Scientist: The target is 6,7-dimethyl-8-ribityllumazine synthase: MDMQKIRIAIVIGKFHRQIAEEMLARVREKAEELDADIAEVVEVPGSYEAPVVVKKLLGRADVDCVAVSGFIEKGETLHGEQMGLVVSKALKKLELQYSKPVGMGIIGPGATEEQALKRLDCGAAAVEAAVKMVEILRKI

The starting design is an 86-residue minibinder: MSRSERELDRLKDAILRAGRDERRREELGRELLREAQAALRAAGADEAQLERARRLARFFVENVGIKRQALFAYRILRGMVREAQQ

Where do they meet?

Colleague: At a mostly helical site on the target, formed by residues between His16 and Glu29 and between Glu113 and Leu120. From the binder's third helix, Arg52 pairs with target Glu113, and Phe59 rests on target Leu117 and Lys118. Its fourth helix contributes Arg68, Phe72, Arg75 and Ile76. Every structure here is predicted, and every verdict on binding is computed from those structures, not measured.

Scientist: What does the binder mutation Phe72→Trp do?

Colleague: Phe72 lies against the target's Gln18, Ile19, Glu22, Leu117 and Leu120. This candidate comes out far behind the start in the prediction. The model cannot place it reliably, perhaps because the larger ring does not fit.

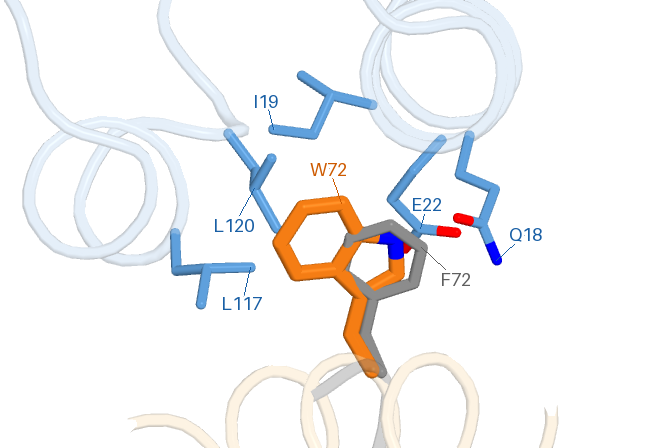
Phe72→Trp is overlaid on the earlier pose, with the old side chain gray, the new one orange, and target Gln18, Ile19, Glu22, Leu117 and Leu120 blue. Here and below, any dashes link polar atoms that lie close in one sampled model; the text follows the consensus of the predictions, so the two can differ.

Scientist: And Glu27→Arg together with Phe72→Thr?

Colleague: Binder Glu27, on the second helix, has no lasting target contact, while Phe72 has those just described. The pair is computed to be favorable and becomes the best design so far. Arg27 finds no steady partner either. Thr72 keeps only target Leu117 and Leu120, while binder Ile76 gains target Ile19 and binder Arg68 stops leaning on target Arg26. Less bulk at 72 may help the helix settle, though this candidate cannot separate the two mutations.

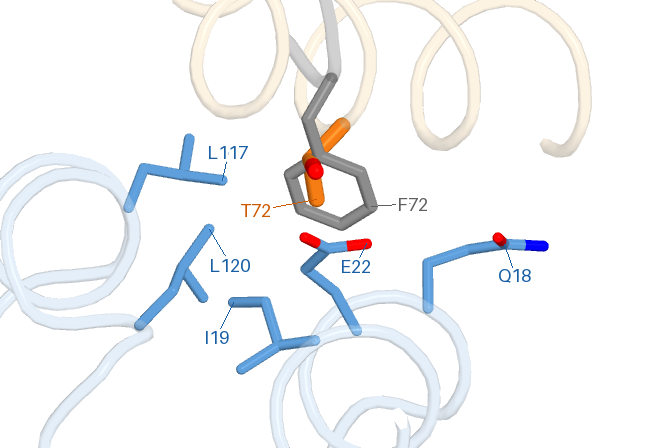
Phe72→Thr is shown with target Gln18, Ile19, Glu22, Leu117 and Leu120.

Scientist: What about Ala73→Leu on that design?

Colleague: Ala73, on the binder's fourth helix, only grazes target Leu117. Leucine is predicted to be very harmful. No dependable bound arrangement emerges, which suggests there is little room here.

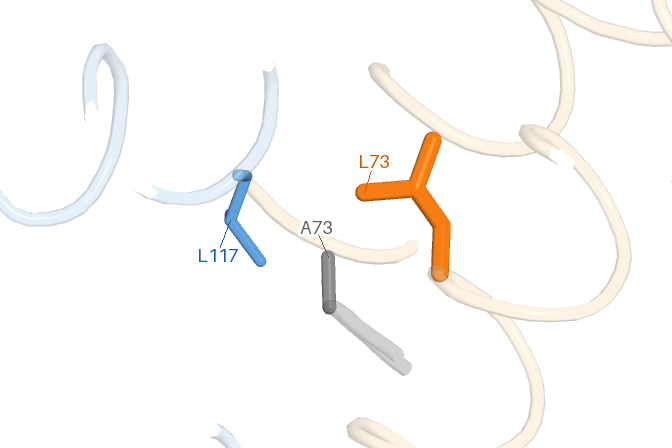
Ala73→Leu appears beside target Leu117.

Scientist: How does Arg52→Asn fare?

Colleague: Arg52 forms a salt bridge with target Glu113. With asparagine, the candidate is much less likely to bind, by the model, and its position becomes uncertain. A short, neutral amide presumably cannot replace that charge pair.

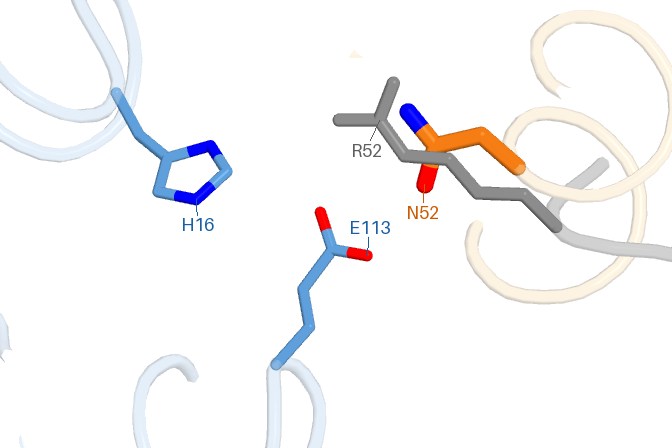
Arg52→Asn is shown with target His16 and Glu113.

Scientist: And Arg52→Pro?

Colleague: This replaces the same partner of target Glu113, and is computed to be strongly unfavorable. There is no convincing docking. Besides removing the charge, proline may distort the third helix, since it cannot donate a backbone hydrogen bond.

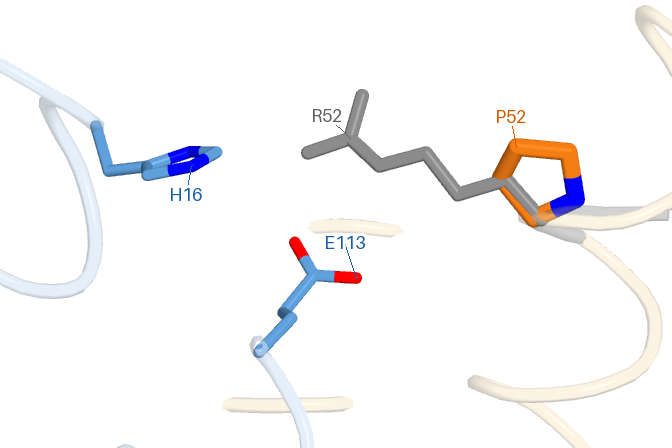
Arg52→Pro is overlaid on the earlier pose near target His16 and Glu113.

Scientist: What happens with Thr72→Val?

Colleague: Thr72 touches target Leu117 and Leu120. The modelled interaction gets stronger, so valine is carried forward. It keeps both leucines and adds target Gln18 and Glu22, and binder Arg68 now also presses against Glu22. Valine has threonine's branched shape with a methyl in place of the hydroxyl, which probably suits the leucines better.

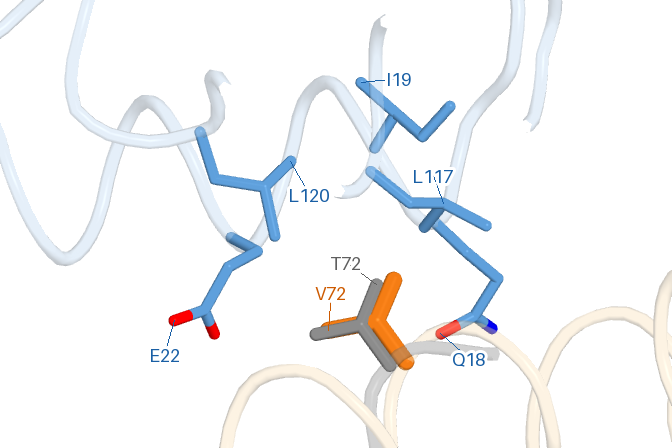
Thr72→Val sits among target Gln18, Ile19, Glu22, Leu117 and Leu120.

Scientist: What about Arg55→Ile with Ile76→Arg?

Colleague: In the best design so far, Arg55 on the third helix lies along target Glu114 and forms a salt bridge with it. Ile76 contacts target Gln18 and Ile19. This candidate falls far behind in the prediction, with no reliable placement. The lost bridge or a long, charged side chain at 76 could each be responsible.

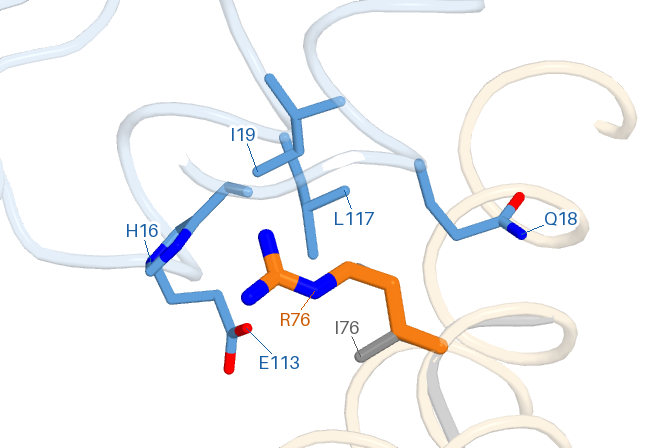
Ile76→Arg is overlaid on the earlier pose with target His16, Gln18, Ile19, Glu113 and Leu117.

Scientist: How about Arg52→Gly?

Colleague: The arginine still pairs with target Glu113. With glycine, the modelled interaction gets much weaker. Gly52 makes no stable contact, and binder Val72 trades target Leu120 for Ile19. Losing the salt bridge is again the likely cause, and glycine may also loosen the helix.

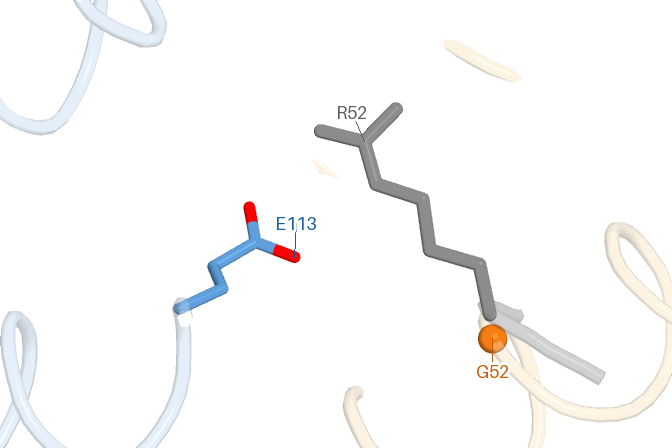
Arg52→Gly is shown with target Glu113.

Scientist: What does Gln69→Asn do?

Colleague: Gln69, on the binder's fourth helix, touches target Leu117 and hydrogen-bonds to its backbone. The mutation is predicted to be helpful and joins the best design so far. Asn69 keeps the backbone bond, adds a hydrogen bond to target Arg26, and rests on Leu120 instead of Leu117. Binder Arg68 also regains its packing against Arg26. The shorter amide seems better placed to link the two stretches of the site.

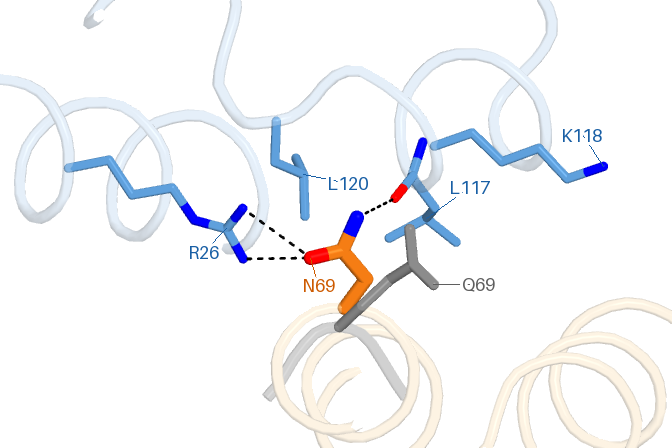
Gln69→Asn appears with target Arg26, Leu117, Lys118 and Leu120.

Scientist: And Val72→Met with Ile76→Pro?

Colleague: At this point Val72 touches target Glu22, Leu117 and Leu120, and Ile76 touches target His16 and Gln18. The combination is computed to be highly unfavorable, and the model finds no trustworthy complex. Methionine may crowd the site or proline may bend the helix, but their effects cannot be separated.

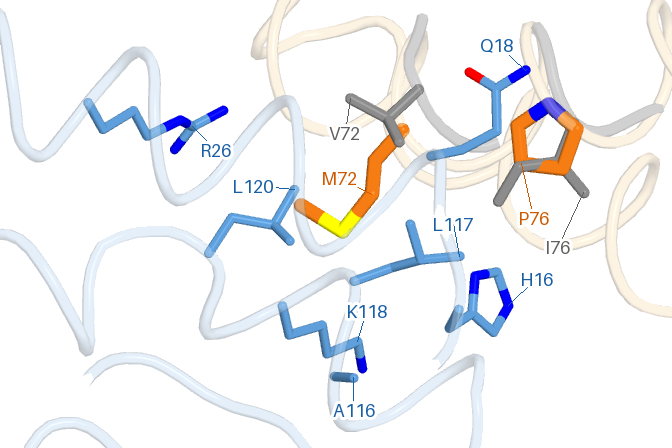
Val72→Met and Ile76→Pro are overlaid on the earlier pose, with target residues including His16, Gln18, Leu117 and Leu120.

Scientist: What about Arg68→Tyr with Ile76→Tyr?

Colleague: Arg68 forms salt bridges with target Glu22 and Glu29, and lies against Glu22 and the like-charged Arg26. Ile76 rests on target His16 and Gln18. By the model, this candidate is far less likely to bind. Its placement is unresolved, and either lost charge pairing or added aromatic bulk could explain the result.

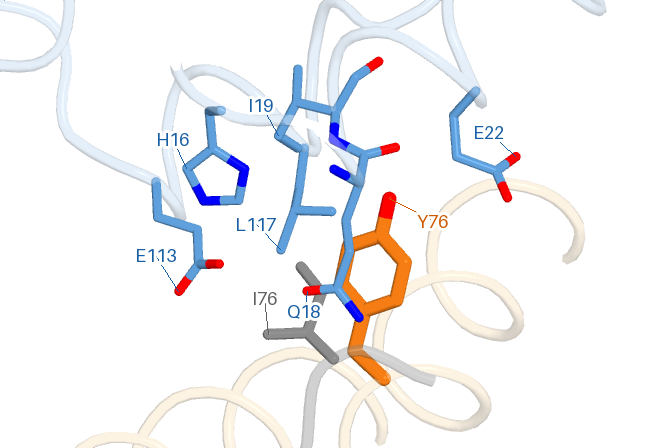
Ile76→Tyr is shown with target His16, Gln18, Ile19, Glu22, Glu113 and Leu117.

Scientist: How does Asn63→Leu fare?

Colleague: Asn63, on the binder's third helix, just brushes target Lys118. Leucine is predicted to be very harmful, leaving no well-defined docking. So faint a contact does not explain so large an effect.

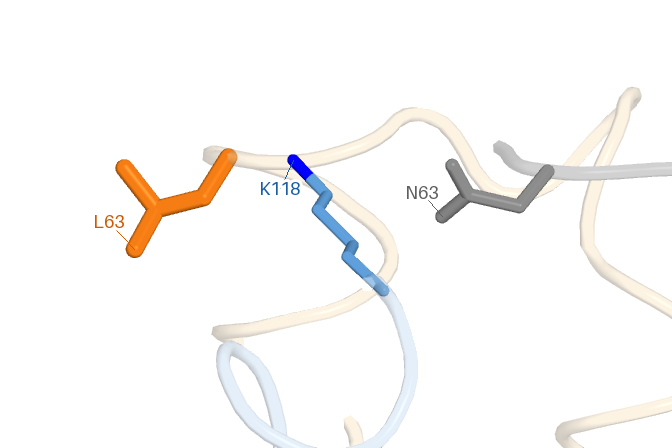
Asn63→Leu is overlaid on the earlier pose beside target Lys118.

Scientist: And Arg68→Met?

Colleague: Arg68 bridges target Glu22 and Glu29, next to Arg26. The modelled interaction becomes much weaker. Met68 only skims Arg26, and binder Ile76 loses target His16. The salt bridges apparently matter more than any relief from repulsion between the arginines.

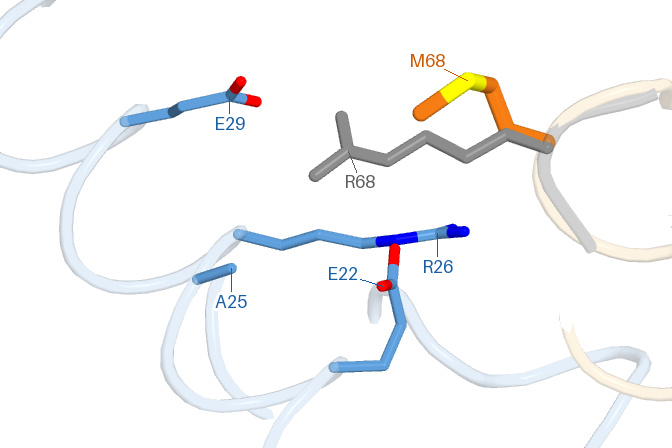
Arg68→Met appears with target Glu22, Ala25, Arg26 and Glu29.

Scientist: What about Arg27→Glu, restoring the binder's starting residue?

Colleague: Arg27 has no persistent contact with the target. The reversal is predicted to be harmless but no real gain, so the best design so far keeps arginine. Glu27 likewise has no steady partner. This suggests that Phe72→Thr supplied the earlier paired improvement.

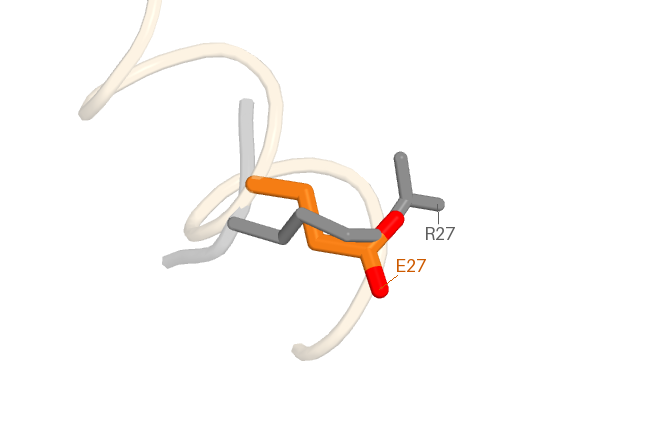
Arg27→Glu is shown with no target residue close enough to draw.

Scientist: What happens with Arg55→Tyr?

Colleague: Arg55 has both packing and a salt bridge with target Glu114. Tyrosine comes out behind in the prediction, though less severely than the replacements at 52 or 68. It touches target Glu113 and Glu114 and hydrogen-bonds to Glu113, while binder Phe59 loses its contact with Glu114. The new contacts probably make up only partly for the charge pair.

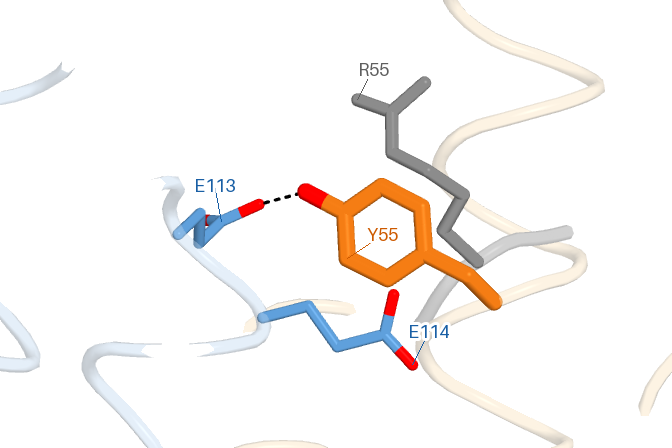
Arg55→Tyr sits beside target Glu113 and Glu114.

Scientist: How about Arg68→Asp?

Colleague: This reverses the charge that pairs with target Glu22 and Glu29 near Arg26. It is computed to be strongly unfavorable. Asp68 does form a salt bridge with Arg26, but the glutamate bridges disappear, and binder Phe59 and Ile76 lose target Glu114 and His16, respectively. The two acids appear to set this patch's preference.

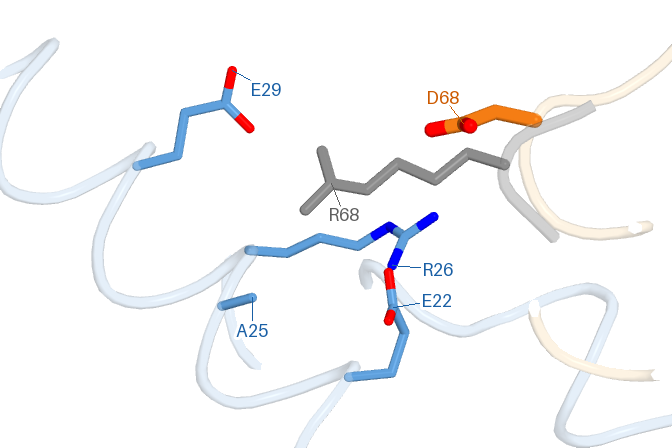
Arg68→Asp is shown with target Glu22, Ala25, Arg26 and Glu29.

Scientist: And Arg52→His together with Arg68→Asp?

Colleague: Arg52 pairs with target Glu113, and Arg68 with target Glu22 and Glu29. The candidate ends up far behind in the prediction. His52 touches and hydrogen-bonds to Glu113, but Asp68 has no lasting contact. Binder Arg55 loses its packing against target Glu114, and Ile76 loses target His16. Missing salt bridges are the likely cause, although Arg68→Asp does so poorly alone that histidine's share is unclear.

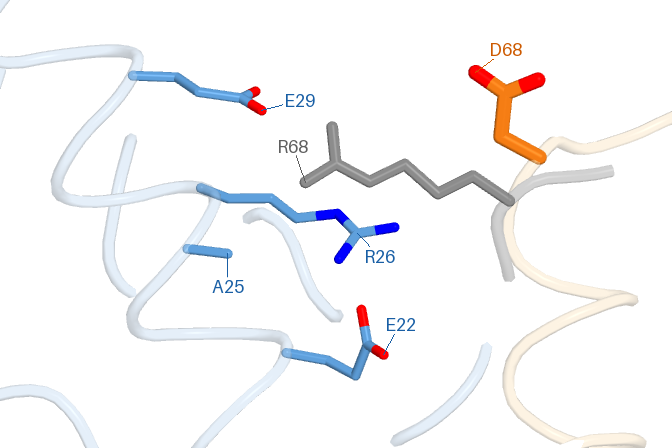
Arg68→Asp from the paired mutation appears with target Glu22, Ala25, Arg26 and Glu29.

Scientist: Which design is best overall?

Colleague: The one carrying Glu27→Arg, Gln69→Asn and Phe72→Val. It comes out far ahead of the start in the prediction, with a confidently modelled interface.

Its sequence is: MSRSERELDRLKDAILRAGRDERRRERLGRELLREAQAALRAAGADEAQLERARRLARFFVENVGIKRNALVAYRILRGMVREAQQ

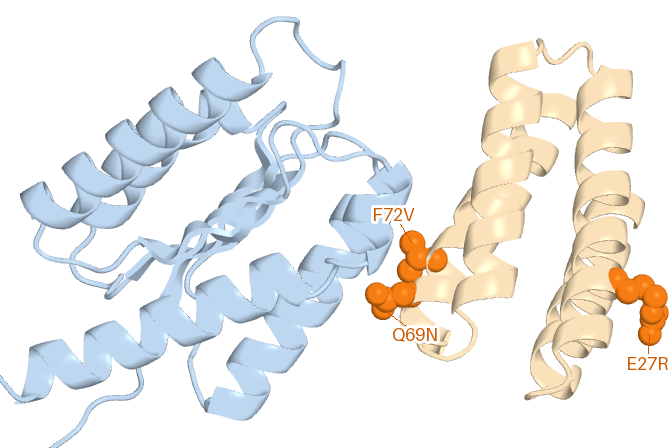
The whole final complex shows the target in pale blue and the binder in pale orange, with side chains that differ from the start as orange spheres.

Scientist: So what does this target want from a binder?

Colleague: The predictions favor long, positive side chains facing its glutamates: binder Arg52 for target Glu113, Arg55 for Glu114, and Arg68 for Glu22 and Glu29. Binder Arg75 also pairs with Glu22, and Phe59 covers target Glu114, Leu117 and Lys118, though no candidate varies either.

Near target Leu117 and Leu120, they favor compact side chains: a nonpolar valine at binder position 72, and an asparagine at 69 that hydrogen-bonds to both stretches of the site. Binder Ile76 supplies packing against target His16 and Gln18, but it changes only in paired mutations, so its requirements are less certain.

The predictions argue against removing or reversing the charges at binder positions 52, 55 and 68, against aromatic bulk at 72, and against leucine at 63 or 73, however slight the original contacts look. Proline in the contacting helices is probably best avoided too. Position 27, with no steady target contact, accepts either arginine or glutamate.